# Side-chain swaps in a nanobody against a YlxR family protein

The target was a YlxR family protein from Eubacteriales.

Target sequence: MAQKPKPQKKIPQRKCVGCAERREKRELIRVVRLPDQGGVVLDDTGKKAGRGAYLCRNPACLKKALKARRLQNALECEIPPEVCEALTNEITKAAQSVIQNEDTKKGAPVSRVANRTPEKK

Starting nanobody, numbered sequentially along the chain: QVQLVESGGGLVQAGGSLRLSCAASGSTSSIFFMGWYRQAPGKQRDFLAVIYDDGSTYYADSVKGRFTISRDNAKNTAYLQMNSLKVEDTAVYYCAALSLGGIISFYWGQGTQVTVSS

Folding the sequences together gives this model.
């Protein structure tokens, strides 16, 4: 076994458009404007192609990003209401989970509206 | 907290018009947008139109040119003017709002029925 880990194994970081702080990519919600007029979706895989922006799972960050138009400017479009709803639900759910110290079923359909948008005809 | 109440639904013949209203009450000064959705029986809730706090609007392709969203800020009321109605427009119509005041929250109204007869 190597005596120390490779320095290149750091988890990638991204800047939240709300608070401007860098965080590990896995701690953030990615919102992406899909290519070819595919719309705006939440990207829970991190692999969707397109122009992306990142937000902390924090109500204050979403509020700042929308009110100061940082999310809109980063994606170069207005944020569809269904995406705003999905973001609000995800962030509110995360805050409740911390408070409840919870045991919520994984089957709850929390992100279906936004993350299922790639379904085409 | 915000409460939304829809009105103006009813029965109308195909080709006719209706105007829906959504009155917001409570902590309304921080409403970022108001919008309209609909849900027909057995179908998912569909987005129709939104008006943002800066007055900009956005429409679903299915209703562009037929539906117009507007707002009266003094009354905290959004309107949906629906023209050239079709039978497939039959649904429960819901108002929604996103508030950025206090804790960011998404609000729904109770819905108003629109029925378009042939």
């Amino acid at each position: 076994m190597a005596q120390k880990p490779k320095p290149q194994k750091k988890i990638p970081q991204r800047k939240c458009v709300g608070c401007a702080e860098r965080r590990e990519k896995r701690e953030l919600i990615r919102v992406v404007r899909l290519p070819d007029q595919g719309g705006v979706v939440l990207d829970d895989t991190g692999k969707k192609a397109g122009r992306g922006a990142y937000l902390c799972r924090n109500p204050a960050c979403l509020k700042k990003a929308l009110k100061a138009r940082r999310l809109q400017n980063a994606l170069e479009c207005e944020i569809p209401p269904e995406v705003c709803e999905a973001l609000t639900n995800e962030i509110t759910k995360a805050a409740q989970s911390v408070i409840q110290n919870e045991d919520t079923k994984k089957g709850a359909p929390v992100s279906r509206v936004a993350n299922r948008t790639p379904e085409k005809k | 907290q915000v409460q939304l109440v829809e009105s103006g639904g009813g029965l109308v013949q195909a080709g006719g018009s209706l105007r829906l209203s959504c009155a917001a009450s409570g902590s309304t000064s921080s409403i970022f947008f108001m919008g309209w959705y609909r849900q027909a029986p057995g179908k998912q809730r569909d987005f129709l139109a939104v008006i943002y706090d800066d007055g900009s609007t956005y429409y679903a392709d299915s209703v562009k040119g037929r539906f117009t969203i507007s707002r009266d800020n003094a009354k905290n009321t959004a309107y949906l003017q629906m023209n050239s109605l079709k039978v497939e427009d039959t649904a429960v119509y819901y108002c929604a709002a996103l508030s950025l005041g206090g804790i960011i929250s998404f609000y729904w109204g109770q819905g108003t029925q629109v029925t378009v007869s042939s």

None of these binders was made or assayed, and all structures and effects on binding are predictions.

## F33P

Predicted affinity fell sharply with F33P, in the binder's CDR1. F33 had rested against P81 and C84 on a target helix, and the proline candidate could not be placed reliably on the target. Proline has little of phenylalanine's reach and constrains the backbone, so either lost nonpolar contact or a distorted loop could be responsible.

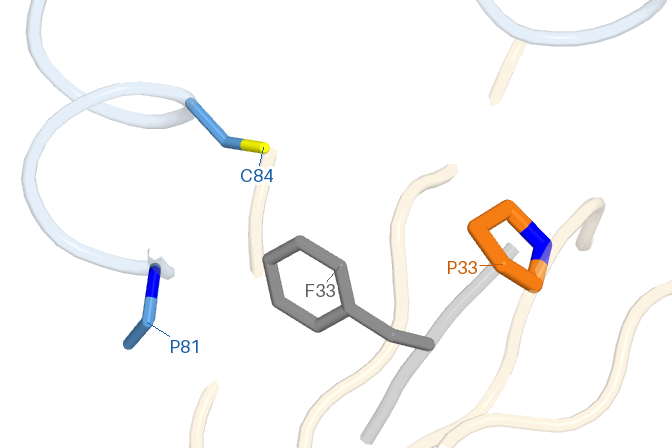
F33P beside target P81 and C84, with the old side chain in gray, the new one in orange and target residues in blue. Dashes in these pictures mark polar contacts in a single prediction; the text follows the consensus of the predictions, so the two can differ.

## Y52L/S105I

The Y52L/S105I candidate came out behind the starting design in the prediction. In CDR2, Y52 had lain against target E78 and hydrogen-bonded to the backbone of target I79. Leucine, which has no hydroxyl, kept neither contact. CDR3 position 105 only grazed target T88 as either residue. The binder also moved, separating its L98 from target C84. Losing the tyrosine was the likelier cause, although the swaps were not separated here.

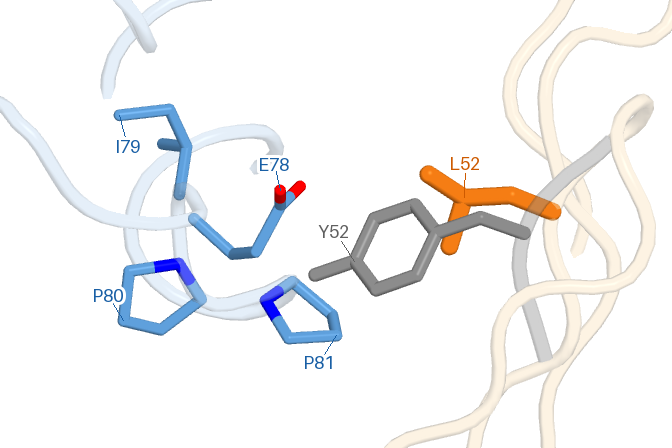
Y52L with target E78, I79, P80 and P81.

## Y52L/D54F

Pairing Y52L with D54F, also in CDR2, brought a large fall in predicted affinity. Besides removing the tyrosine, it replaced the aspartate that had formed a salt bridge with target R69. The candidate had no dependable placement, perhaps because it gave up two polar links to the target's loops at once.

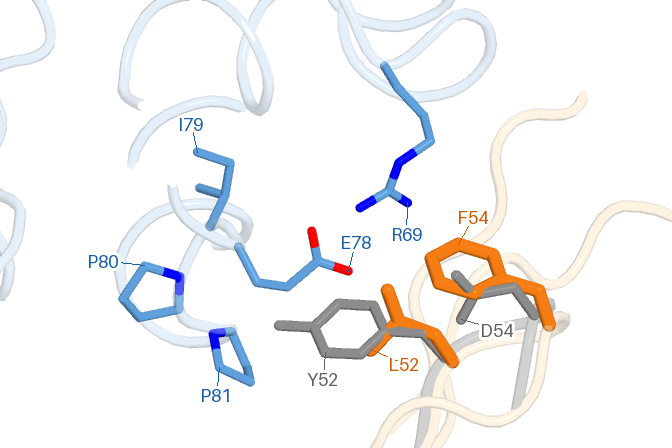
Y52L/D54F laid onto the earlier design's pose, with target R69, E78, I79, P80 and P81.

## F32Y/L98G

With F32Y/L98G, predicted affinity fell. In CDR1, F32 had leaned on target L66, which the tyrosine only brushed. In CDR3, glycine gave up the contact between L98 and target C84. As the binder resettled, its I104 reached target K63 and its F106 reached C84, without making up the loss. Removing the leucine may have left a gap and loosened the loop, but neither swap could be blamed individually.

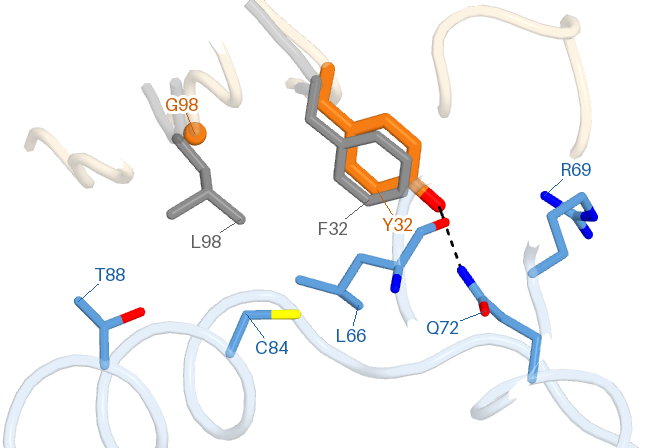
F32Y/L98G with target L66, R69, Q72, C84 and T88.

## Y52M

Y52M, a single swap, came out behind in the prediction. The tyrosine's contacts with target E78 and I79 gave way to an uncertain binding arrangement. Methionine is flexible and cannot donate a side-chain hydrogen bond, so the result suggested that nonpolar bulk alone was insufficient here.

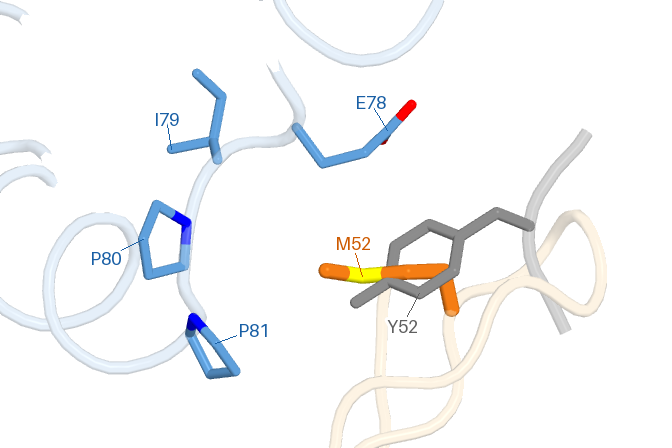
Y52M with target E78, I79, P80 and P81.

## L98V/L100P

Predicted affinity fell steeply for the CDR3 pair L98V/L100P. L98 had touched target C84, while L100 had nestled against target K63, L66 and K67 and hydrogen-bonded to K63 through its backbone. No reliable complex emerged for this candidate. Valine has a shorter reach and proline restricts the backbone, so either could have spoiled the loop's fit.

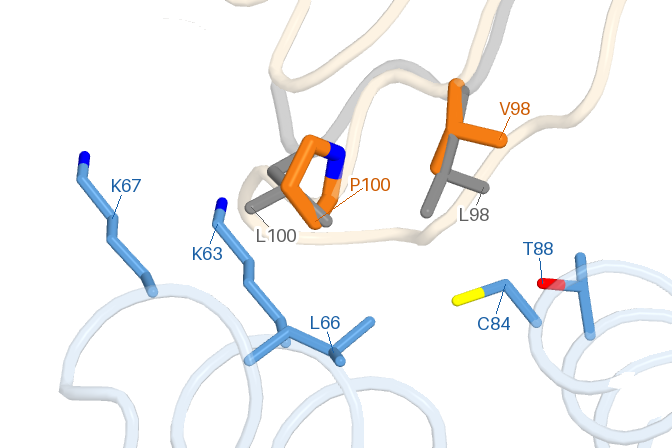
L98V/L100P laid onto the earlier design's pose, with target K63, L66, K67, C84 and T88.

## T28I

T28I, in CDR1, came out ahead in the prediction and became the best design so far. Neither threonine nor isoleucine made lasting contact with the target. The binder adjusted its position, so that its I104 met target K63, while its L100 stopped resting against K63 and its D54 lost the salt bridge to target R69. These contacts did not explain the gain, which may have arisen indirectly through the shape of CDR1.

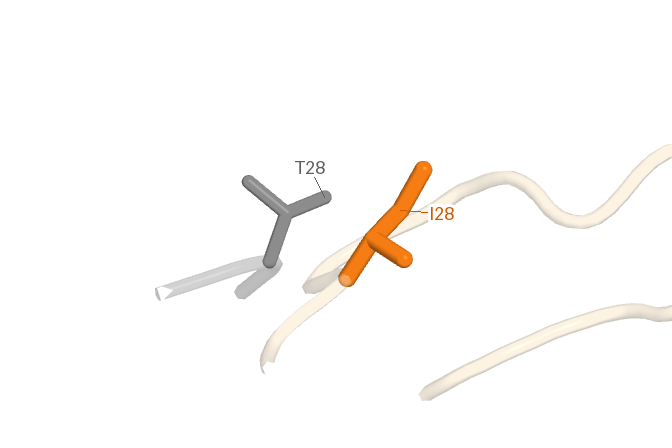
T28I, with no target residue close enough to be drawn.

## G102Q/F106L

Adding G102Q/F106L to the T28I design made predicted affinity fall markedly. In that design's CDR3, the G102 backbone hydrogen-bonded to target K63, and F106 spanned target E85 and T88. Glutamine only skimmed K63, although the binder's G101 took up a backbone bond to it after a change in position. Leucine retained E85 alone. Reduced coverage of the helix or altered loop geometry could account for the result.

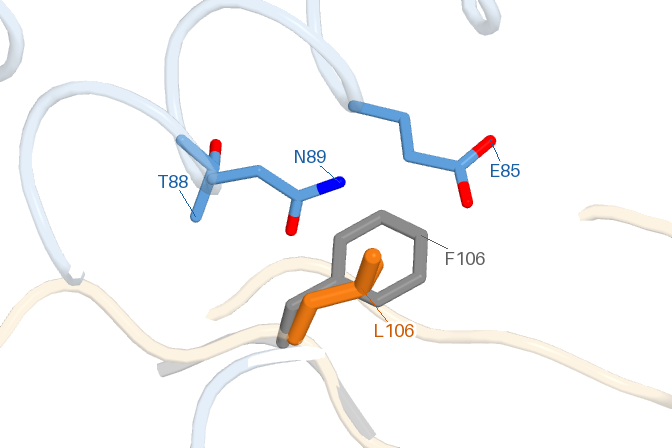
F106L with target E85, T88 and N89, the old binder laid onto the new pose.

## Y59G/F106W

The prediction put Y59G/F106W behind the best design so far. Binder position 59, in CDR2, had no persistent target contact before or after. Tryptophan at 106 kept target E85 but lost T88. With the binder displaced, its I104 met T88 and its L100 regained target K63, while the bond from its G102 to K63 disappeared. The larger ring may have fitted less well, or the glycine may have weakened the binder's own structure.

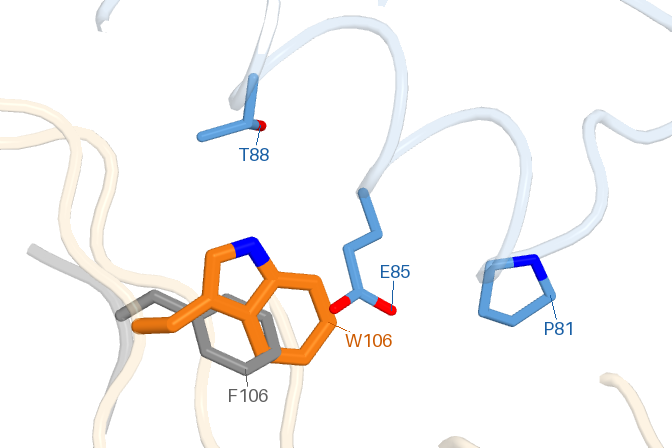
F106W with target P81, E85 and T88, the old binder laid onto the new pose.

## F32L/G101L

F32L/G101L left predicted affinity essentially unchanged and was not carried forward. The binder docked differently, with L32 against target K63, whereas F32 had met target L66. In CDR3, G101 had lightly touched K63, and its replacement found no regular partner. The new arrangement apparently served about as well, but revealed little about either position in the earlier one.

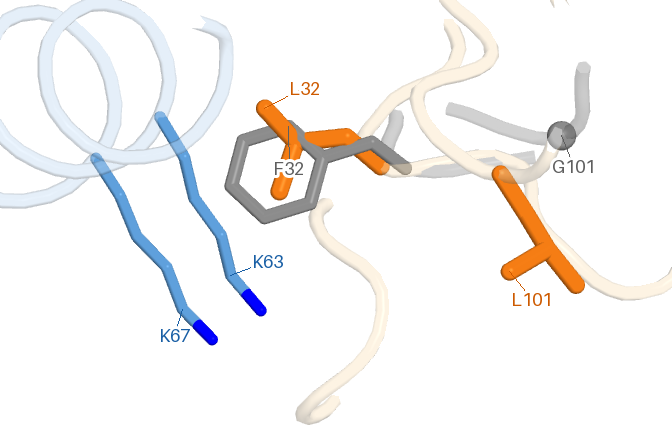
F32L/G101L with target K63 and K67, the old binder laid onto the new pose.

## S99T

Predicted affinity fell with the conservative CDR3 swap S99T. Neither residue engaged the target consistently, though a change in the binder's position brought its Y58 against target E78. The contacts offered no explanation. Threonine's branching next to the backbone may have disturbed the loop.

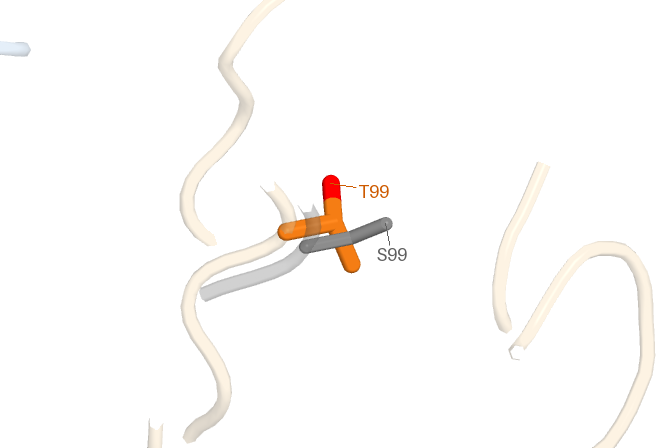
S99T, with the old binder laid onto the new pose and no target residue close enough to be drawn.

## F33W/Y58H

F33W/Y58H came out far behind in the prediction. Tryptophan kept target P81 but lost C84. In CDR2, Y58 had lain against R116 and T117 near the target's C-terminus, whereas histidine met target R69 and E78 and hydrogen-bonded to R69. The binder's L100 regained target K63, but its Y52 no longer rested on E78, nor its L98 on C84. The oversized ring at 33 may have pried apart these central contacts, though its effect was not isolated.

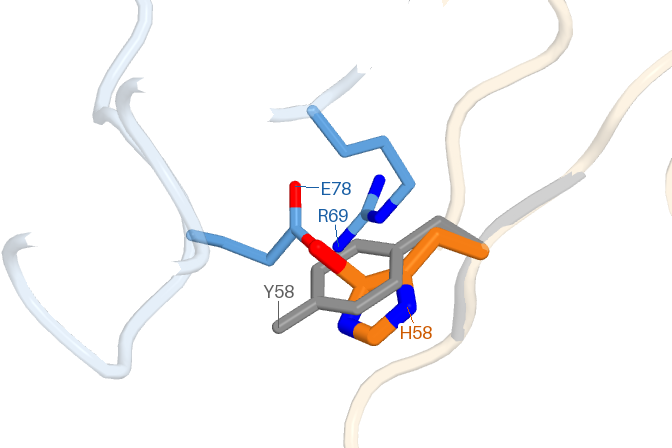
Y58H with target R69 and E78, the old binder laid onto the new pose.

## Y52I

On its own, Y52I caused a large fall in predicted affinity. Isoleucine kept neither the contact with target E78 nor the hydrogen bond to the target I79 backbone, and the binder adopted another orientation. Together with the leucine and methionine candidates, this suggested that the position needed tyrosine's ring, its hydroxyl or both.

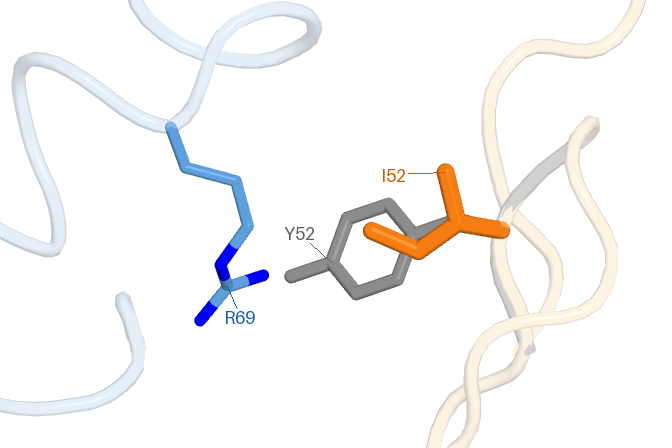
Y52I with target R69, the old binder laid onto the new pose.

## I104R/F106W

The CDR3 candidate I104R/F106W finished behind in the prediction. I104 had fitted against target P59, L62 and K63, a largely nonpolar helical surface. In a different docking arrangement, arginine instead formed a salt bridge with target E85, and W106 covered target P81, C84 and E85 while giving up T88. The new charge pair and broader ring contact seemingly did not compensate for leaving the isoleucine's site.

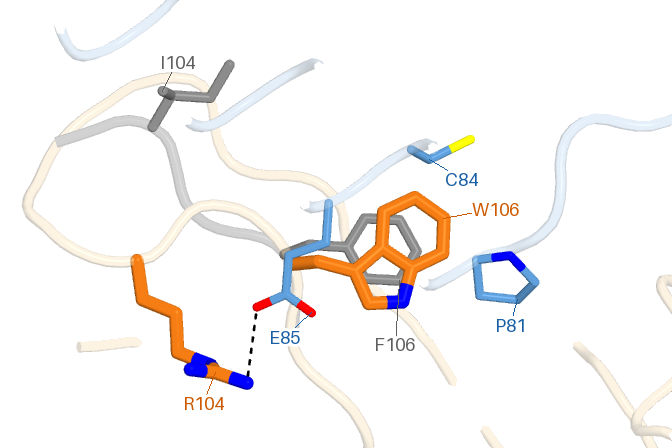
I104R/F106W with target P81, C84 and E85, the old binder laid onto the new pose.

## I104F

Predicted affinity fell heavily with I104F. Like isoleucine, phenylalanine touched target P59 and L62. It lost K63 but extended to target T88, I91 and T92, with the binder seated differently. The ring probably could not be accommodated without disrupting the fit elsewhere, so its wider reach brought no benefit.

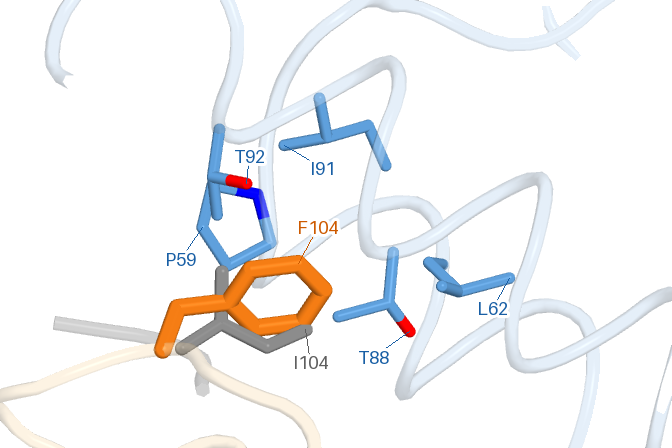
I104F with target P59, L62, T88, I91 and T92, the old binder laid onto the new pose.

## F32Y/G102P

F32Y/G102P produced a large rise in predicted affinity and, added to T28I, became the best design so far. Y32 kept the phenylalanine's contact with target L66 and also lay against target Q72 and C84. It hydrogen-bonded to Q72, E78 and the I79 backbone, polar target groups that phenylalanine had no hydroxyl to engage. P102 only grazed target K63, and the backbone bond passed from position 102 to the binder's G101.

The binder moved as well. Its Y52 settled against target I79, its framework F47 left target P81, and its D54 came near the similarly charged target E78. The new hydrogen bonds were a plausible source of the gain, but proline may have helped by stiffening CDR3. F32Y had formed no such network alongside L98G, so its value probably depended on its surroundings.

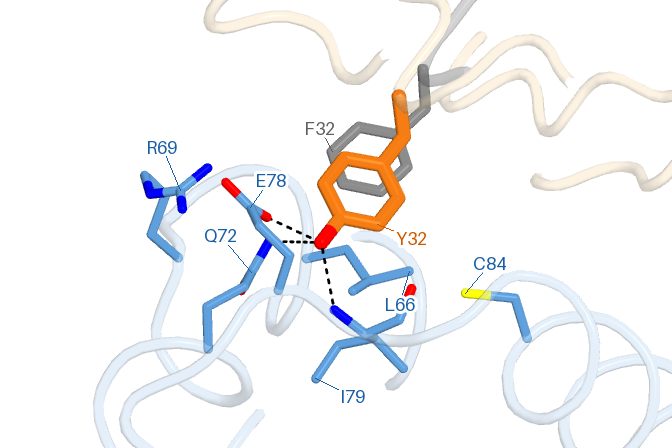
F32Y with target L66, R69, Q72, E78, I79 and C84.

## S99D

S99D came out level with the best design so far in the prediction and was not kept. Aspartate, like serine, stayed clear of the target, and the binder's F106 lost its contact with target T88. Tolerance of a charge here, in contrast to the earlier threonine result, hinted that shape mattered more, although the parent designs differed.

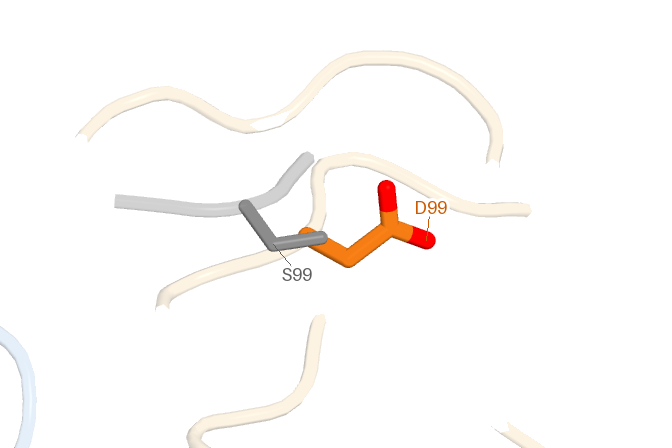
S99D, with no target residue close enough to be drawn.

## D54L/Y58V

With the CDR2 pair D54L/Y58V, predicted affinity rose, and both swaps were kept. D54 had sat close to target E78, a potentially repulsive pairing. Leucine removed that charge and rested against target R69, whose side chain offers a nonpolar stem. Y58 had only brushed E78, and valine made no sustained contact. The binder's position changed, and its F106 lost target T88. Relief of repulsion was a reasonable explanation, though the swaps were not tested separately.

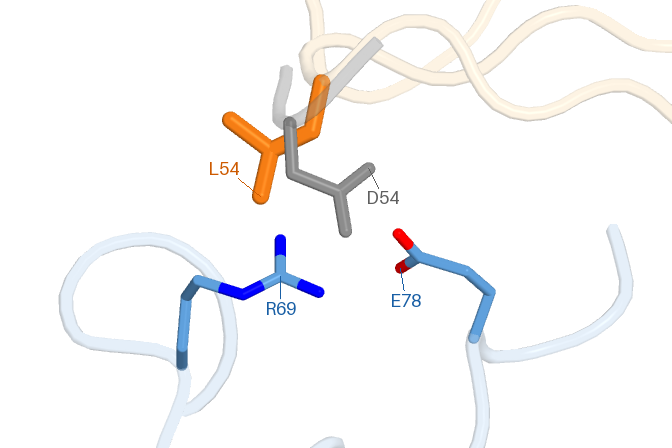
D54L with target R69 and E78.

## The combined design

The best design overall carried T28I/F32Y/D54L/Y58V/G102P and came out far ahead of the start in the prediction, with a confidently modelled interface. In it, the binder's D53 formed a salt bridge with target R69 while also lying near target E78. The backbones of binder L100, G101 and P102 all hydrogen-bonded to target K63.

Final sequence: QVQLVESGGGLVQAGGSLRLSCAASGSISSIYFMGWYRQAPGKQRDFLAVIYDLGSTVYADSVKGRFTISRDNAKNTAYLQMNSLKVEDTAVYYCAALSLGPIISFYWGQGTQVTVSS

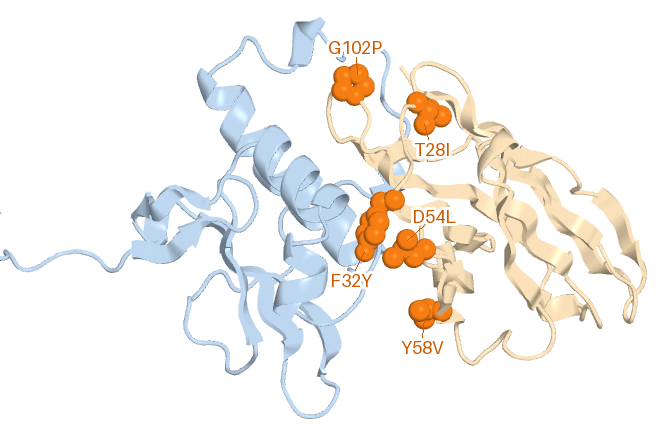
The whole final complex, with the target in pale blue, the binder in pale orange and side chains that differ from the start as orange spheres.

## What the predictions favor

The predictions favor tyrosines at binder positions 32 and 52, where a ring can lie against the target while a hydroxyl bonds to the I79 backbone and, from position 32, to Q72 and E78. Leucine suits position 54, beside target R69, better than an acid close to E78 appears to, though that evidence came from a paired swap.

The target's helices call for nonpolar side chains of closely matched size. The binder's F33, V50 and L98 cover target P81 and C84, its L100 covers L66 and K67, and its I104 fits P59, L62 and K63. Binder F106 and framework W108 meet target E85, with W108 adding a hydrogen bond. Target K63 is served by a CDR3 turn that presents backbone oxygens, and that turn accommodates proline at 102. Away from the interface, isoleucine is preferred at 28, for reasons the contacts leave open.

The predictions argue most directly against aliphatic replacements for Y52, proline at 33, threonine at 99 and phenylalanine at 104. Paired swaps also counsel against shrinking L98, putting proline at 100, arginine at 104 or tryptophan at 33, and replacing F106 with leucine or tryptophan. Extra contacts generally did not help when they came at the expense of these central ones.